Student: The target is a nuclear transport factor 2 family protein from an Actinomycetes bacterium.

Target sequence: MSETEDYVALTRLQSAYADVISRRAWSELDPLFLPQALVRIDTVTREAFELVGPAALGEFISTAVQRFEFFEFVILNSRCSLYTDGQADKAAARIFMCEVRRDVDTGDWSTAYGVYHDRYQRVDGTWLFERRDYQSLTRTDGPVFPFPHHLGID

Starting binder: MTFNNLDELFKELRKVEKKYNLSAKDKEDLEKIAEFAVNNKGPVAAKLMGYLMQMMGDNDGFFGGDMSDESVMETLQEAKKVLAEYLASQ

Structure prediction before any mutation:
Amino acid sequence: MSETEDYVALTRLQSAYADVISRRAWSELDPLFLPQALVRIDTVTREAFELVGPAALGEFISTAVQRFEFFEFVILNSRCSLYTDGQADKAAARIFMCEVRRDVDTGDWSTAYGVYHDRYQRVDGTWLFERRDYQSLTRTDGPVFPFPHHLGID
Amino acid sequence: MTFNNLDELFKELRKVEKKYNLSAKDKEDLEKIAEFAVNNKGPVAAKLMGYLMQMMGDNDGFFGGDMSDESVMETLQEAKKVLAEYLASQ
């Protein structure tokens, strides 16, 4: 598979996640992730925690966004690094993203901004999420948190 | 899913109990849910943690402001149902 084909496949994977989440189609997360993929969630104001696998991730997100009558996940900017550590089946990406939400109780709109540091594994010709580190950056009327400079994609 | 310190989670949950003036029974149920979510792994614990984080709110963080009293009670009842059904299935 060429470098261009791998890049396109990773872009499709990233967009598939955004599509699934925005449609609240939680079971469609399963084919996007390795079964043991790690997702670390750091909202900064509380202790970070990890979820293992797409089922746990889907259960967490589905409950966390129930308060929003409108919810849309948006990829703002993505930079991908193919073949990390010289391994043809490994890749990483940094994704700036946001979630546009409308609160069911108040009707108020808000936008939450964050950054993903992803790692990917190719398995039998298919790229899958292996790890995702999420950190909050800011939110409508909220504070601005430091960027996680200790994380990289090279 | 792990919280490394159950005491930190309970500190936050006591703010919820006070803010929404929860009954003694509801306080007990909320704390049982939290203990399960911290001490277990898998989708059910993750689901319960999602409910807990909703109810705790976070005006300065990801989830935003407070839920209405009605929404908190509905969320607590859903969390209680989820835990009860899981325990009955074991």

Every structure and every verdict on binding here is computed, not measured.

In the first round, what does N5A do to the binder?

Tutor: It is expected to help, and becomes the baseline. N5, in the first helix, only grazes target E47, and alanine makes no lasting contact. Elsewhere, binder M49 settles against target F49 and F60, while binder M1 leaves target L51. The benefit may be indirect, since alanine suits a helix better than asparagine does.

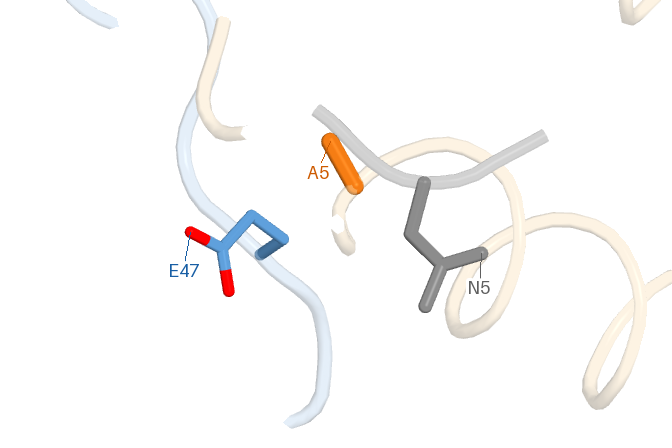
N5A near target E47, with the old side chain gray, the new one orange and target residues blue. In every panel, a dashed line is a polar contact in that particular model; the text goes by what most predictions agree on, which may be fewer bonds.

Student: What about N59D, in the binder's loop after helix 3?

Tutor: Predicted binding is about the same, so the baseline stays. The aspartate gains a backbone hydrogen bond to target R139, while binder G61 switches its own from R139 to target R101. The loop seems merely to trade partners.

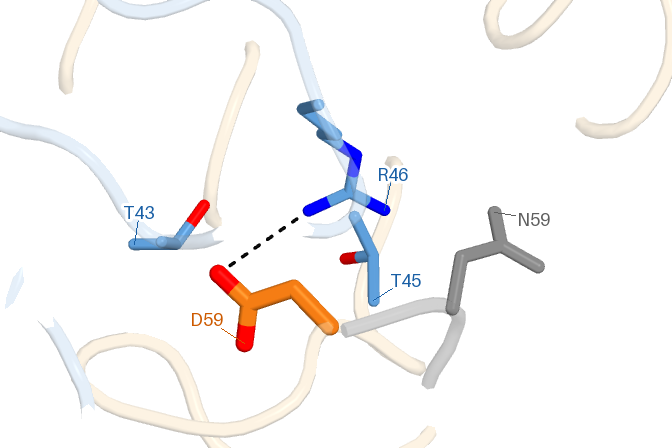
N59D with target T43, T45 and R46.

Student: How does T2I+F3Y+N4S fare?

Tutor: It outperforms the baseline in silico and replaces it. These first-helix positions hardly engage the target: a light touch on target E47 passes from position 2 to position 4. In helix 3, binder P43, A46 and Q54 gain packing against target E59, F60 and A64 respectively, though binder K47 loses some contact. The contacts don't reveal which substitution matters.

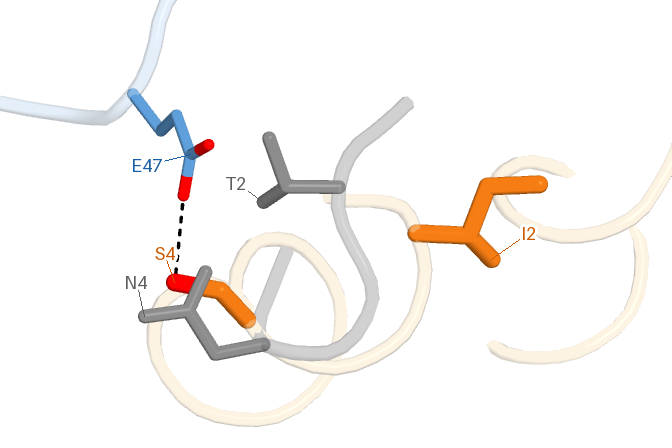
N4S and T2I beside target E47.

Student: And M1N+Y51D?

Tutor: That pair is predicted to bind more weakly, and is dropped. Position 1 has no stable contact either way. Binder Y51, in helix 3, rests on target T63, which the short aspartate scarcely reaches. The salt bridge from binder K47 to target E59 also goes. Losing the ring is a plausible cause, though it isn't tested alone.

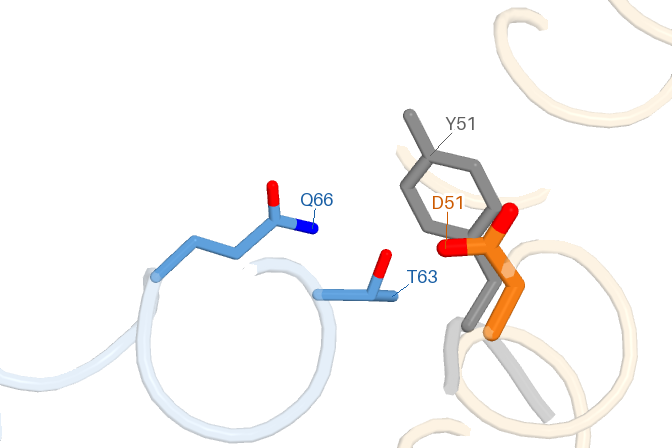
Y51D with target T63 and Q66.

Student: What happens with A5N on the current baseline?

Tutor: It is predicted to be severely damaging, so alanine stays. Asparagine makes a backbone hydrogen bond to target E47, which alanine only brushes. However, binder A46 loses target F60, and binder Q54 and F63 lose contacts with target R67. As in the first round, alanine may be supporting the helix, and through it the wider fit.

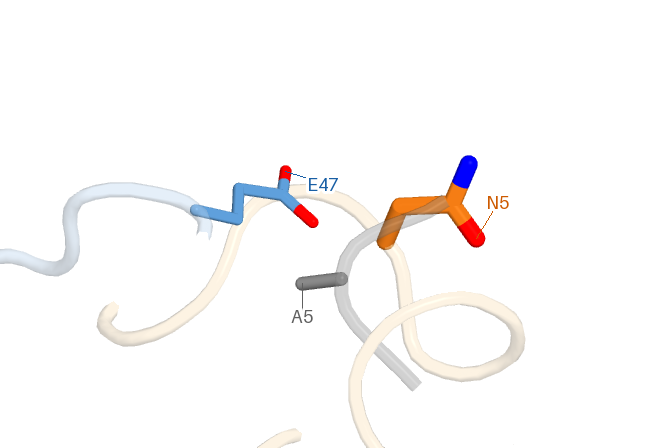
A5N next to target E47.

Student: What comes of M1Q+A46L+Q54E?

Tutor: It is a far poorer predicted binder, and is set aside. No reliable pose emerges, so only the old contacts can guide us. M1 has no stable partner, but binder A46 nestles against target A56 and F60, where leucine might not fit. Binder Q54 hydrogen-bonds to the backbone of target T63, and glutamate lacks its side-chain donor. Either could contribute.

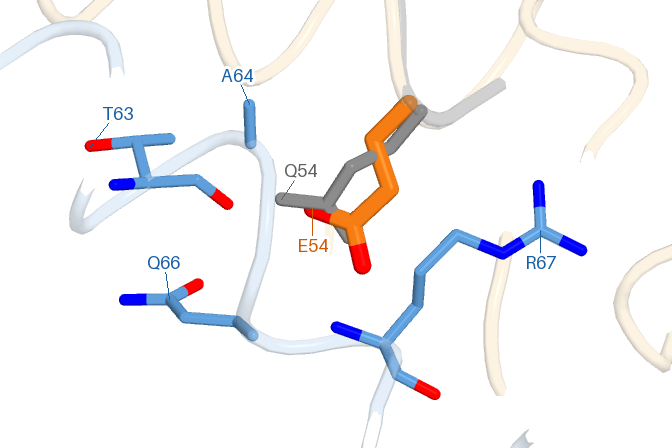
Q54E laid onto the earlier design's pose, with target T63, A64, Q66 and R67.

Student: How about A46G+K47R+Q54E, all in helix 3?

Tutor: These are expected to hurt badly, and the baseline stands. Glycine only skims the target A56 and F60 surface that alanine covers, and may loosen the helix. Arginine keeps the salt bridge to target E59 but gives up T63. Glutamate bonds to target Q66 in place of the T63 backbone and R67. Q54E recurs from the previous round, which makes it a suspect without isolating it.

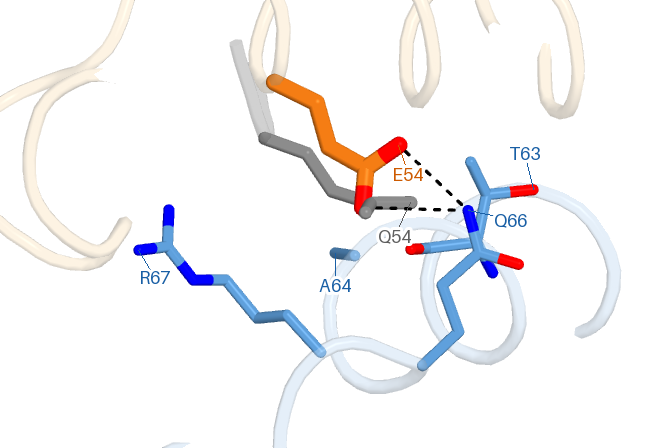
Q54E among target T63, A64, Q66 and R67.

Student: What does E8D+D60F do?

Tutor: It underperforms in silico and isn't kept. In the first helix, E8 lies against target E47, and the aspartate leaves like charges close together. In the loop, binder D60 hydrogen-bonds to target T43 and R139, whereas phenylalanine lies against target T45, G142, P143 and F145. The new packing may not repay the lost bonds, or the repulsion may be responsible.

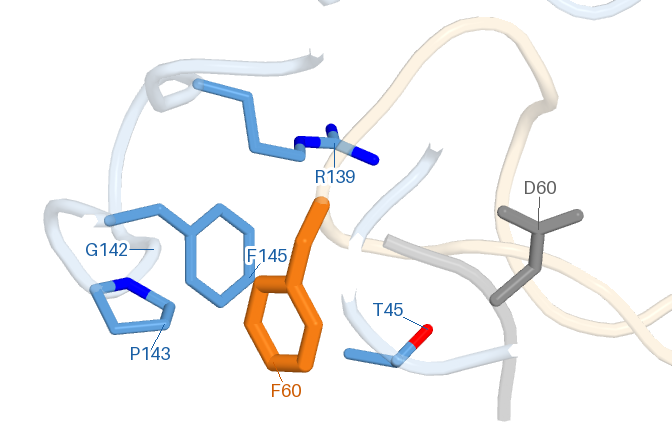
D60F with target T45, R139, G142, P143 and F145, the old binder laid onto the new pose.

Student: And F62E, in the same loop?

Tutor: It is predicted to be tolerated, with no real gain, so F62 remains. The ring sits against target T43, E99 and A112. Glutamate keeps the backbone bond to target R101, and adds hydrogen bonds to Y134 and S136 and a salt bridge to R139. Burying a charge costs desolvation, which might offset those additions.

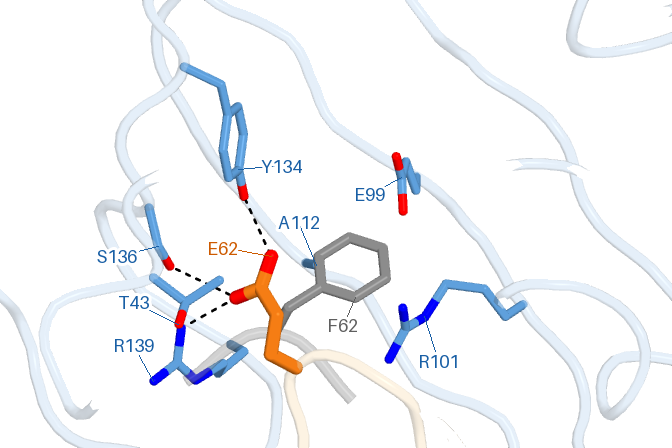
F62E amid target T43, E99, R101, A112, Y134, S136 and R139.

Student: What is the verdict on M49H+D58W+M67I?

Tutor: The variant is predicted to bind far more weakly and is discarded. Its placement is too uncertain to assign new contacts. In the baseline, binder M49 meets target F49 and F60, a greasy patch that probably suits histidine less. Binder D58 has a backbone bond to target R139, and bulky tryptophan could disturb that loop. Binder M67 only grazes target R67 and D105. The effects can't be separated.

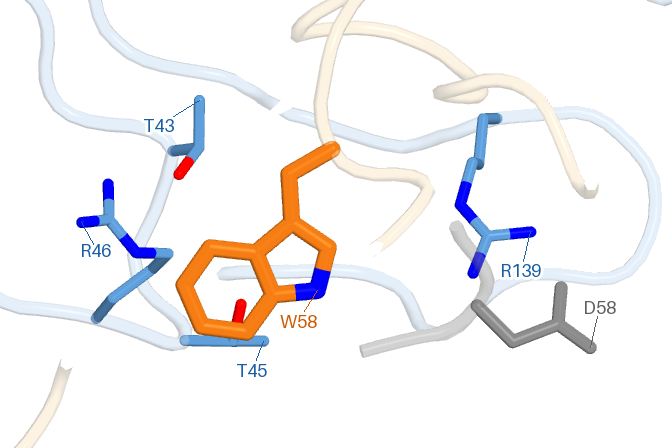
D58W laid onto the earlier design's pose, with target T43, T45, R46 and R139.

Student: What about F62S?

Tutor: It performs about the same in silico, leaving the baseline unchanged. Serine gives up the ring's packing and just brushes target R101. Together with F62E, this suggests that the ring is dispensable despite looking well anchored.

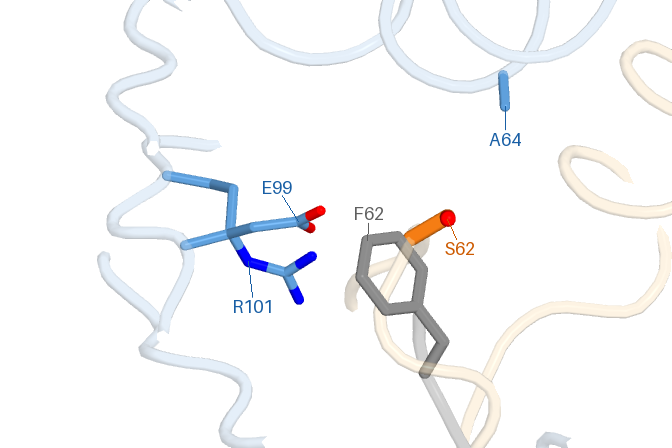
F62S with target A64, E99 and R101, the old binder laid onto the new pose.

Student: How does D58N+D60G turn out?

Tutor: The pair is expected to hurt, so both aspartates stay. Each loses its backbone bond to target R139, and position 60 also loses its hydrogen bond to target T43. Only glancing contacts remain. Acidic side chains plausibly suit the nearby target R46 and R139, and glycine may slacken the loop.

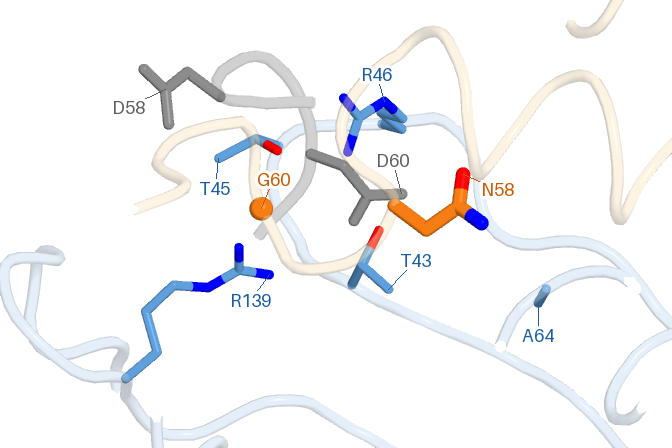
D60G and D58N with target T43, T45, R46, A64 and R139.

Student: And G50A+Q54N, in helix 3?

Tutor: This is a better predicted binder, and becomes the baseline. Glycine hardly reaches target F60, T63 and A64, while alanine's methyl sits against all three and should also steady the helix. The shorter asparagine keeps a donor amide and bonds to the backbones of both T63 and A64, though it loses target R67. Binder K47 also gains a hydrogen bond to T63. The two substitutions share the credit.

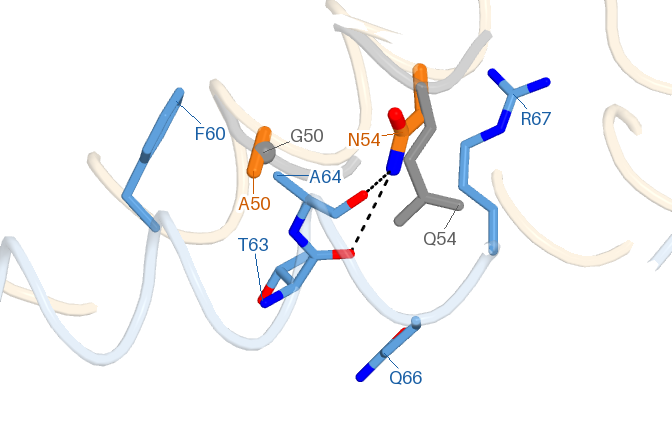
Q54N and G50A against target F60, T63, A64, Q66 and R67.

Student: What does F63Y+M67N do in the loop?

Tutor: Binding is predicted to weaken, so neither is adopted. Binder F63 lies on target F60, with a backbone bond to R139. Tyrosine shifts to target A64, F68 and R67, and binder N54 loses its bonds to the target backbone. Position 67 remains marginal. The added hydroxyl may displace the ring, though the substitutions aren't tested separately.

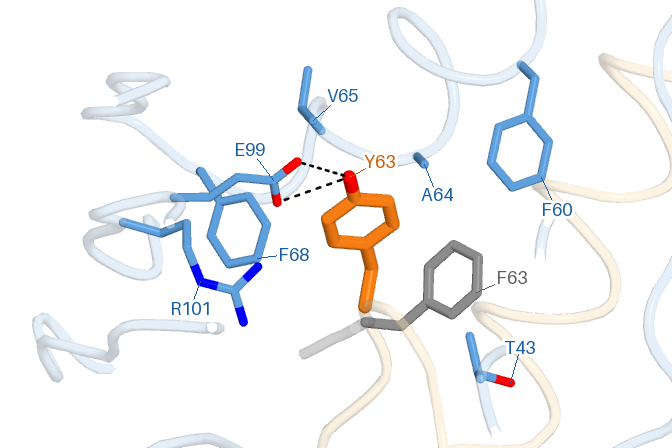
F63Y with target T43, F60, A64, V65, F68, E99 and R101.

Student: What about E12P+Y51F+N54D?

Tutor: It underperforms in silico and is left behind. Proline removes binder E12's salt bridge to target R46 and probably strains the first helix. Phenylalanine preserves the packing on target T63. Aspartate forms a salt bridge with target R67, but can't donate asparagine's bonds to the target backbone. Positions 12 and 54 seem the likelier causes.

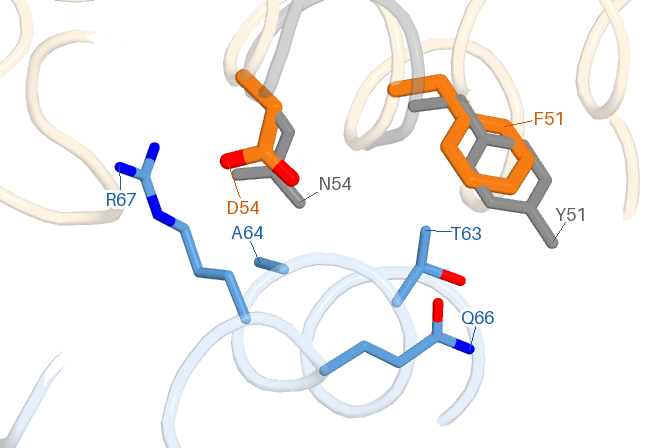
N54D and Y51F with target T63, A64, Q66 and R67.

Student: Which design comes out best overall?

Tutor: The one carrying T2I+F3Y+N4S+N5A+G50A+Q54N. It is a far better predicted binder than the start, with a confidently modelled interface.

Its sequence is: MIYSALDELFKELRKVEKKYNLSAKDKEDLEKIAEFAVNNKGPVAAKLMAYLMNMMGDNDGFFGGDMSDESVMETLQEAKKVLAEYLASQ

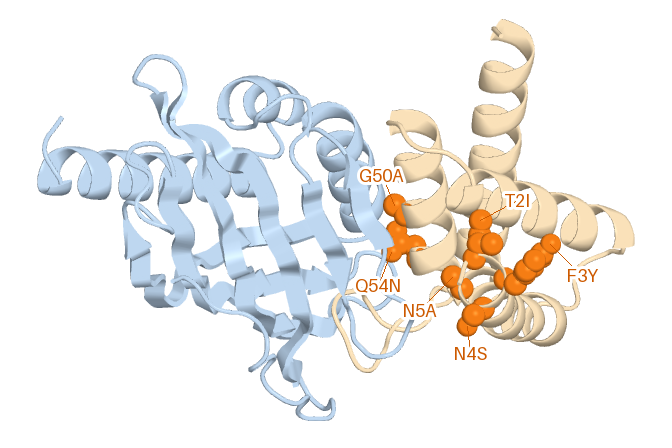
The final complex, with the target pale blue, the binder pale orange and side chains that differ from the start as orange spheres.

Student: So what does this target want from a binder?

Tutor: The predictions favor a helix fitted closely against the target's A55 to A64 stretch. On the binder, that means small alanines at 46 and 50, hydrophobic M49 and M53 against target F49, K47 paired with target E59, a ring at 51 over target T63, and a neutral amide at 54 to bond with the target backbone.

They also favor acids at binder 12 and 58 facing target R46, aspartate at 60, phenylalanine at 63 against target F60, and alanine at 5, away from the main contacts. Binder position 62 accepts glutamate or serine, and 59 accepts aspartate.

The clearest thing to avoid is asparagine at 5. Acids at 51 or 54, leucine or glycine at 46, proline at 12, and replacements for D58 or D60 also accompany weaker predicted binding, but only alongside other substitutions, so those warnings are less certain.